# Mutating a minibinder against an Opitutaceae DNA-binding protein

Our target is a DNA-binding protein from unclassified Opitutaceae.

Target sequence: MKLYADTSFIGSLYLHSDANHGAAVTALERLNTAPQFPLTPFGVVEIENMLSRLEYKGILHSAEVRQIMKMIKNDIGTGLLHSTPLHAYEWLQDTRDLIRKITPLTGTRTLDTMHIALARNSNATHFASFDKNQRKAAAAAKLQLFPSSI

Starting binder: MSFRELVRLFAERRRDFIRPSAASGRPSPELLRYFYRSMKLFLRLYMQRNGYDVSDDEAADILRFIRRED

Predicted complex (target, then binder):
Amino acid sequence: MKLYADTSFIGSLYLHSDANHGAAVTALERLNTAPQFPLTPFGVVEIENMLSRLEYKGILHSAEVRQIMKMIKNDIGTGLLHSTPLHAYEWLQDTRDLIRKITPLTGTRTLDTMHIALARNSNATHFASFDKNQRKAAAAAKLQLFPSSI
Amino acid sequence: MSFRELVRLFAERRRDFIRPSAASGRPSPELLRYFYRSMKLFLRLYMQRNGYDVSDDEAADILRFIRRED
């Protein structure tokens, strides 16, 4: 299984007090074999932004942000989060095609559609998200949802 | 990565997490329960990604070894 996770799912997994942490862990525990998690440079930028915003909001201290980033860097280095190249021109063209085909039906925002384009370009079979609108867009793009239900 | 190296990686991850910080002190018992559950999952996923056929129960055994609690 090649499982593309959006930034919110990654956050749920690595932030132990996140409201969806238990659901993320439960969903992955049910898998018999380890999935491949493609992670592009766009995904890294979004993870860093998410953690920085949590620091801005006072939810995380800077030491906690560094600790979480260390865990993520180790998981990239070991290949649990599989570093996946980003082909910017092809990515933007695929995003534009998806916007034409699915955004009129789903109302999906640009950055969210860019994740779906990357999931497809990474040859992901499943899209991991707890966001109902993101899941609707991913399904419209013919990705299987993970968890299958929320 | 070898089995021994993976065990050492997760021992370091545990040590870093349980170490008190100036900002937050020691993790609460509830936060530790969440941490250990996710650590067991990551242990199994890492072992499987490195070609070791590790079950959920075997990952729990490795975690007990890392925690040095019998």

Every structure and binding outcome here comes from computation, and none from an experiment.

## L41I

We begin with L41I, in the binder's second helix, where Leu41 rests against the target's Val25, Leu28 and Glu29. In this model, the mutation appears to leave the binder far worse at binding the target. No reliable pose emerges. Isoleucine branches closer to the backbone than leucine, so it may fit this patch poorly.

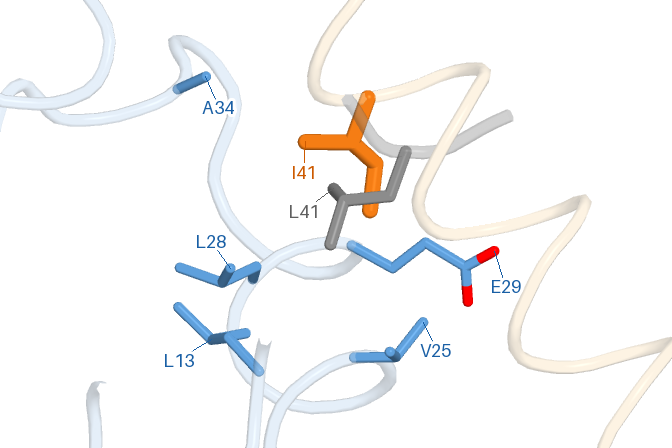
L41I near the target's Val25, Leu28 and Glu29, with the old side chain in gray, the new one in orange and target residues in blue. The close-ups each come from a single predicted structure, whose polar contacts are dashed; the discussion ignores those that don't recur across predictions.

## Y34K

On the same helix, Y34K replaces a tyrosine that lies against the target's His21. Modeling suggests that the binder gains affinity. The lysine packs against the target's His16 instead, which its slim, flexible chain may reach more easily than a ring could. This design becomes the running best.

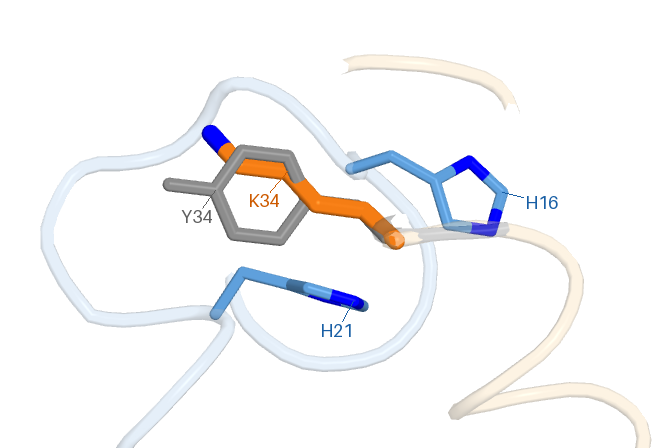
Y34K with the target's His16 and His21.

## R49F

Farther along, the binder's Arg49 touches the target's Ala34 and Gln36, and we try R49F. The predicted effect on affinity is severely detrimental. The model cannot place this binder with confidence. A rigid ring with no polar tip may be ill suited to this partly polar surface.

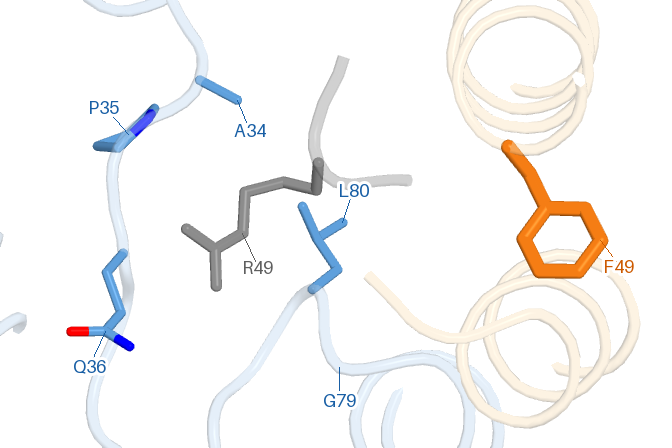
R49F, laid onto the earlier design's pose, near the target's Ala34, Pro35 and Gln36.

## F17L/S38H

F17L/S38H changes both binder helices around the target's His16, which Phe17 packs against and Ser38 hydrogen-bonds to. With the running best as the baseline, the pair sharply lowers predicted affinity.

Both residues leave that histidine: Leu17 meets the target's Met71, and His38 meets its Leu13, Tyr14 and Met71. The binder's Glu12 also loses a salt bridge to the target's Lys70. Letting go of His16 may be the cost, but we cannot separate the mutations.

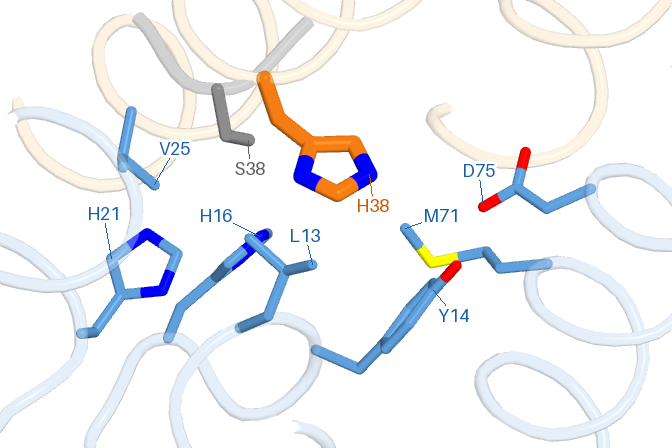
S38H among the target's Leu13, Tyr14, His16 and Met71.

## F42K

The binder's Phe42 sits against a hydrophobic cluster, the target's Leu13, Tyr14 and Leu80. With F42K in place, the binder is predicted to underperform the running best. The lysine keeps Tyr14 and Leu80 and forms a salt bridge with the target's Asp75, but loses Leu13. The new charge pair apparently cannot repay the loss of a broad, greasy ring.

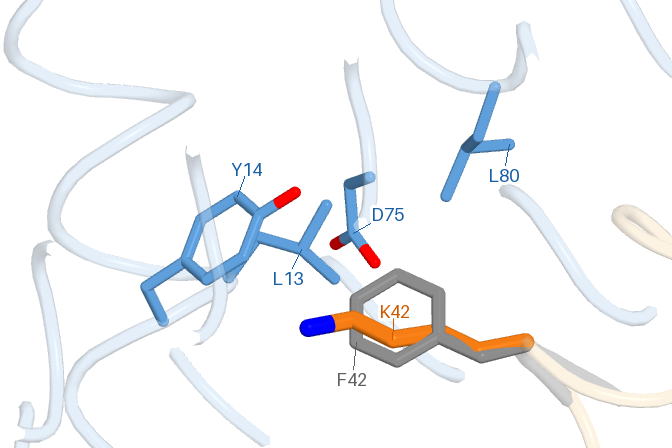
F42K with the target's Leu13, Tyr14, Asp75 and Leu80.

## R13W

On the binder's first helix, Arg13 lies along the target's Met71 and forms a salt bridge with its Asp75. In the R13W variant, the modeled interaction is greatly weakened. Tryptophan packs against the target's Met71 and Asn74 but has no charge to offer Asp75, and the binder's Phe17 and Lys34 slip off the target's His16. Bulk seems a poor substitute for the salt bridge.

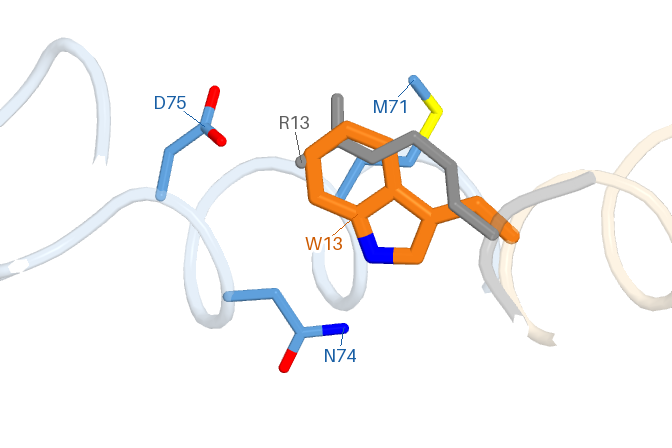
R13W beside the target's Met71, Asn74 and Asp75.

## R13K

R13K keeps a positive charge at the binder position that engages the target's Met71 and Asp75. In this model, it appears to leave the binder much worse at binding. Lysine holds neither partner and only grazes the target's Asn74. Taken with the tryptophan, this suggests that the site needs arginine's reach and forked, charged tip.

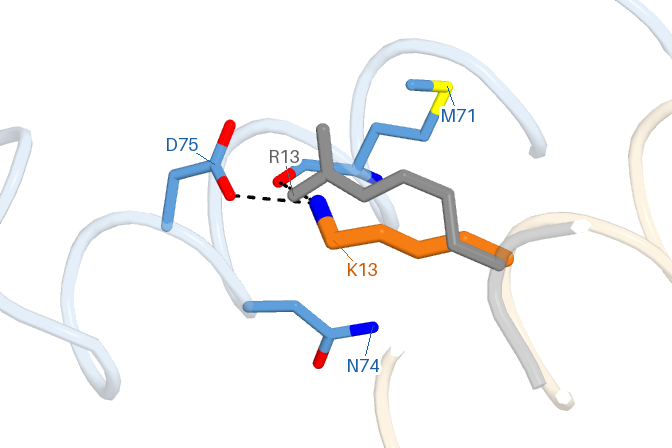
R13K beside the target's Met71, Asn74 and Asp75.

## S38A/R44K

Now we try S38A/R44K. The binder's Ser38 hydrogen-bonds to the target's His16, and its Arg44 to the target backbone at Glu29 and Leu31. Modeling suggests a large loss of affinity, and gives no dependable pose. Alanine lacks the hydroxyl, and lysine spans neighboring carbonyls less readily than arginine. Either change, or both, could be responsible.

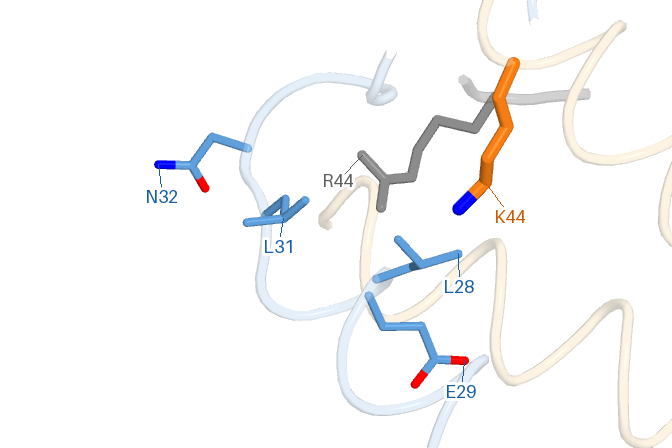
R44K near the target's Leu28, Glu29, Leu31 and Asn32.

## R49L

R49L puts an aliphatic side chain where the binder's arginine meets the target's Ala34 and Gln36. The expected effect on affinity is strongly detrimental. As with phenylalanine, there is no trustworthy pose to inspect. Both results suggest that a purely hydrophobic residue does not suit this position.

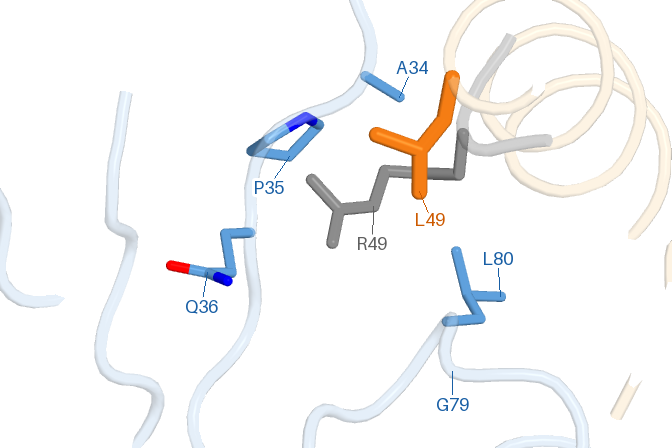
R49L, laid onto the earlier design's pose, near the target's Ala34, Pro35 and Gln36.

## L41I with Lys34 present

We return to L41I, now in a binder carrying Lys34, with Leu41 still against the target's Val25, Leu28 and Glu29. Relative to the running best, the mutation lowers predicted affinity. This time we have a pose: isoleucine keeps Leu28 and Glu29 but misses Val25. That supports the idea that leucine's shape matters.

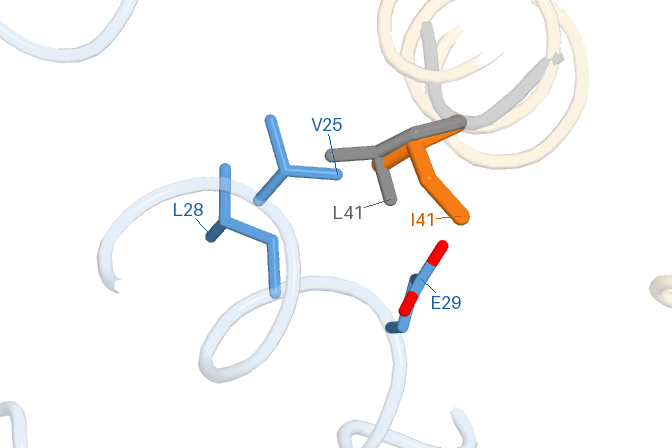
L41I with the target's Val25, Leu28 and Glu29.

## F17Y

F17Y adds a hydroxyl to the binder ring that packs against the target's His16. With it in place, the binder roughly matches the running best in predicted affinity. Tyrosine makes the same contact, so the ring probably does the work and the hydroxyl adds little. We keep phenylalanine.

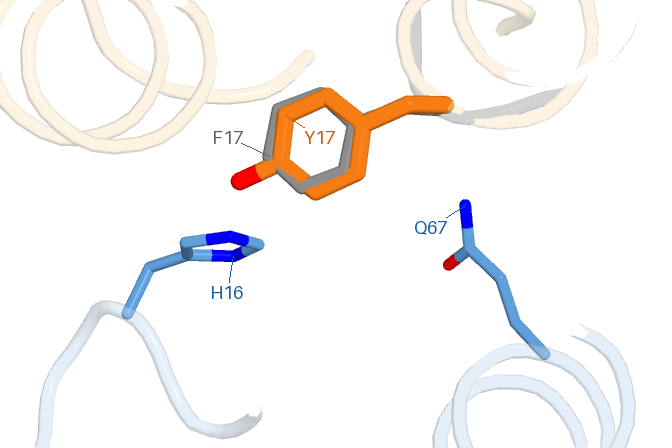
F17Y with the target's His16 and Gln67.

## L32I/R49K

L32I/R49K alters the binder's Leu32, which has no lasting target contact, and Arg49, which touches the target's Ala34 and Gln36. In this variant, the predicted interaction is much weaker.

Ile32 likewise stays off the target, while Lys49 hydrogen-bonds to the target's Pro35 backbone and touches its Gly79. On the first helix, the binder's Arg14 displaces Arg13 from the target's Met71 and Asp75. That shift may matter, but we cannot assign it to either mutation.

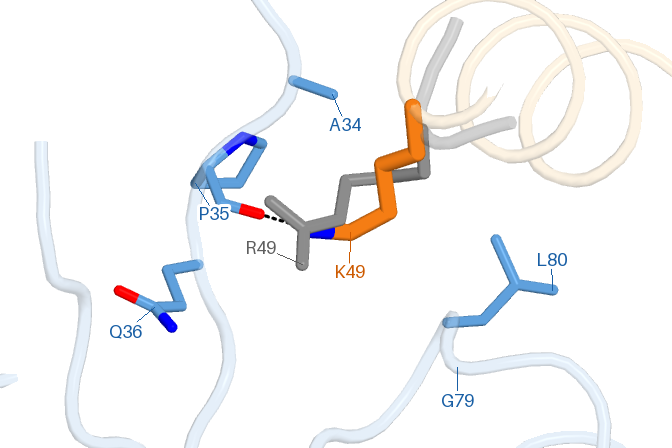
R49K with the target's Ala34, Pro35, Gln36 and Gly79.

## A23S

Near the end of the binder's first helix, Ala23 touches the target's His61. In this model, A23S appears to leave the binder worse at binding. Serine makes no consistent contact, and again the binder's Arg14 takes over from Arg13 at the target's Met71 and Asp75. A more polar, less helix-favoring residue may unsettle how this helix sits.

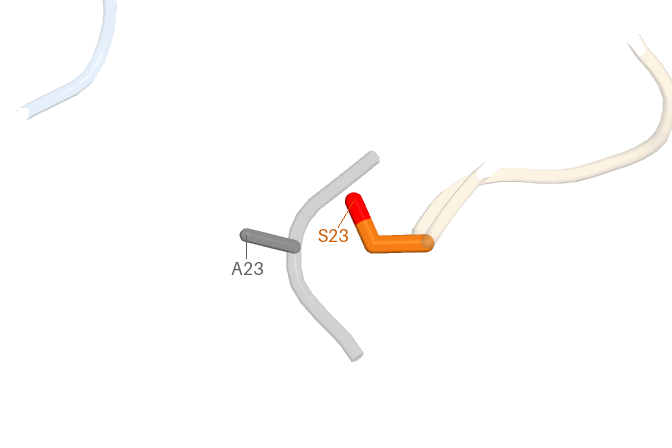
A23S, with the old binder laid onto the new pose and no target residue close enough to draw.

## P20A/L31N

In P20A/L31N, the binder's Pro20, on the first helix, has no regular target contact, while its Leu31, on the second, packs against the target's His16. Modeling suggests that the binder gains affinity.

Ala20 settles against the target's Ala63, Glu64 and Gln67, whereas Asn31 only brushes its His16 and Ser17. The binder's Glu12 and Asp16 now pack against the target's Lys70, although Ala23 leaves the target's His61. Removing proline may let the helix lie closer, but neither mutation is tested alone. Both enter the running best.

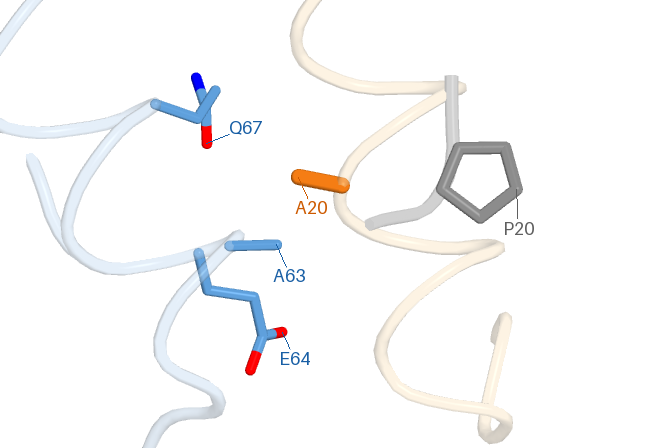
P20A, with the old binder laid onto the new pose, near the target's Ala63, Glu64 and Gln67.

## Y46N

The binder's Tyr46 hydrogen-bonds to the target's Asp75 and Thr78 and packs against its Thr78 and Leu80. The predicted effect of Y46N on affinity is beneficial.

Asparagine keeps all these partners. Meanwhile, the binder's Leu6 reaches the target's Thr78, and its Asn50 hydrogen-bonds to that threonine's backbone. The smaller side chain plausibly lets its neighbors close in. We carry this design forward as the running best.

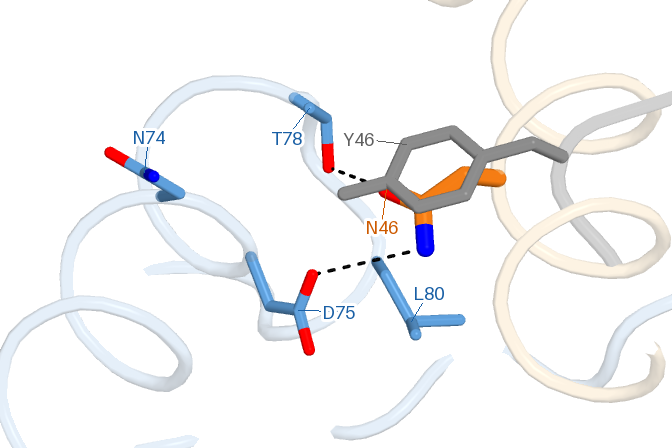
Y46N with the target's Asp75, Thr78 and Leu80.

## L9I/N46R

L9I/N46R changes the binder's Leu9, which touches the target's Asn74, and Asn46, which engages its Asp75, Thr78 and Leu80. Against the running best, the pair lowers predicted affinity.

Ile9 hardly reaches Asn74. Arg46 forms a salt bridge with Asp75 and contacts the target's Asn74 backbone and Gly79, but abandons Thr78 and Leu80. Lost packing at either position could outweigh the new charge pair.

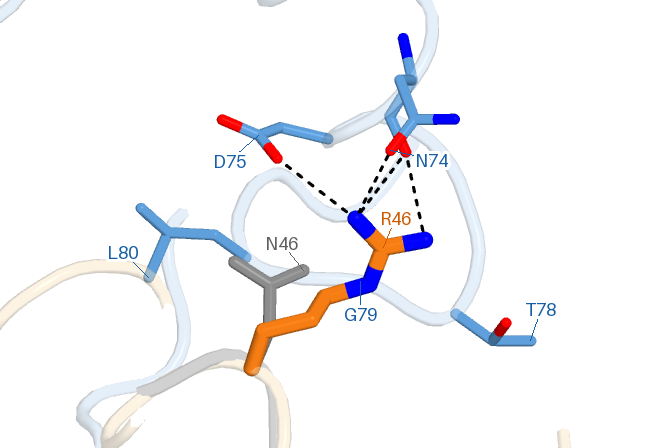
N46R among the target's Asn74, Asp75, Thr78, Gly79 and Leu80.

## R26M

In the loop between the binder's helices, Arg26 forms a salt bridge with the target's Glu64 and hydrogen-bonds to its Ile59 backbone. With R26M in place, the binder is expected to perform about as well as the running best. Methionine finds no persistent partner, so these loop contacts seem dispensable, perhaps because water competes for them. Arginine stays.

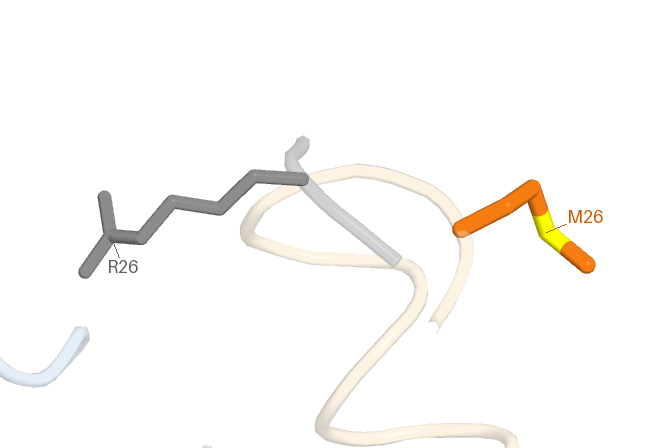
R26M, with the old binder laid onto the new pose and no target residue close enough to draw.

## R49K

Here R49K is the sole mutation, at a binder arginine that now touches the target's Ala34, Gln36 and Leu80. In this variant, the modeled interaction is essentially preserved.

Lysine keeps Ala34 and Leu80 and hydrogen-bonds to the target's Pro35 backbone. A long chain with a charged tip seems sufficient here. The running best has changed since L32I/R49K, so we still cannot blame that loss on Ile32 alone. We keep arginine.

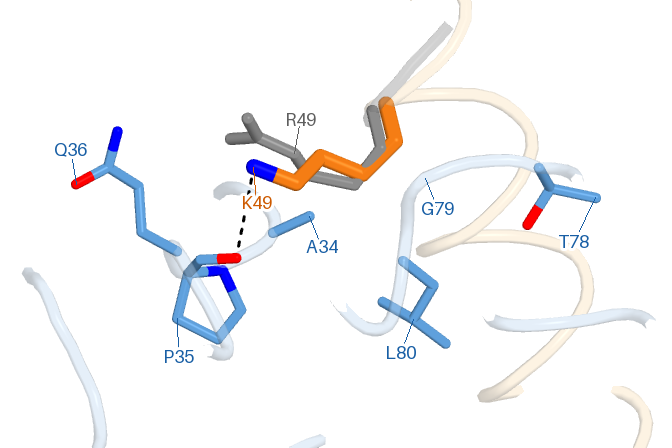
R49K with the target's Ala34, Pro35, Gln36 and Leu80.

## What this target wants from a binder

The best design overall carries P20A/L31N/Y34K/Y46N. It is predicted to bind far better than the starting binder, with a confidently modeled interface.

Final binder: MSFRELVRLFAERRRDFIRASAASGRPSPENLRKFYRSMKLFLRLNMQRNGYDVSDDEAADILRFIRRED

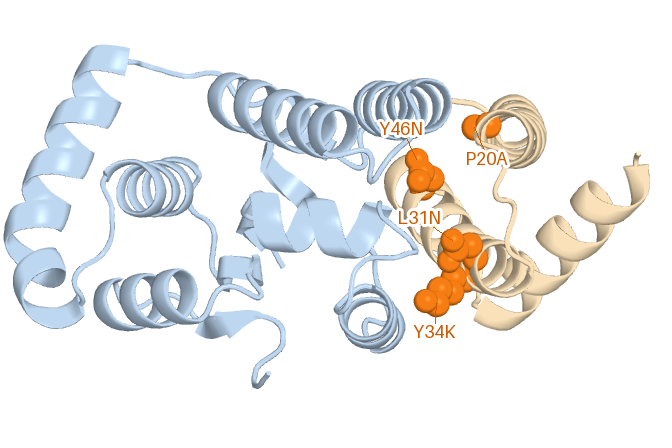
The whole final complex, with the target in pale blue, the binder in pale orange and the side chains that differ from the start as orange spheres.

The predictions favor a hydrophobic center on the binder's second helix: Leu41 against the target's Val25, Leu28 and Glu29, and Phe42 against its Leu13, Tyr14 and Leu80. On the first helix, they favor Arg13, paired with the target's Asp75.

Around the target's His16, they favor Lys34 on the binder and accept phenylalanine or tyrosine at position 17. The binder's hydrogen-bonding Ser38 and Arg44 look worth keeping, though each is changed only as part of a pair.

Compact binder side chains are favored at positions 46 and 23, asparagine and alanine respectively, as is Ala20 together with Asn31. Position 49 appears to need a long, positively charged residue, while loop position 26 can give up its charge.

Finally, the predictions argue against phenylalanine or leucine at binder position 49, and against trading hydrophobic packing for a salt bridge at position 42. They also warn against assuming that similar residues are interchangeable: isoleucine at position 41 and lysine at position 13 both cost predicted affinity.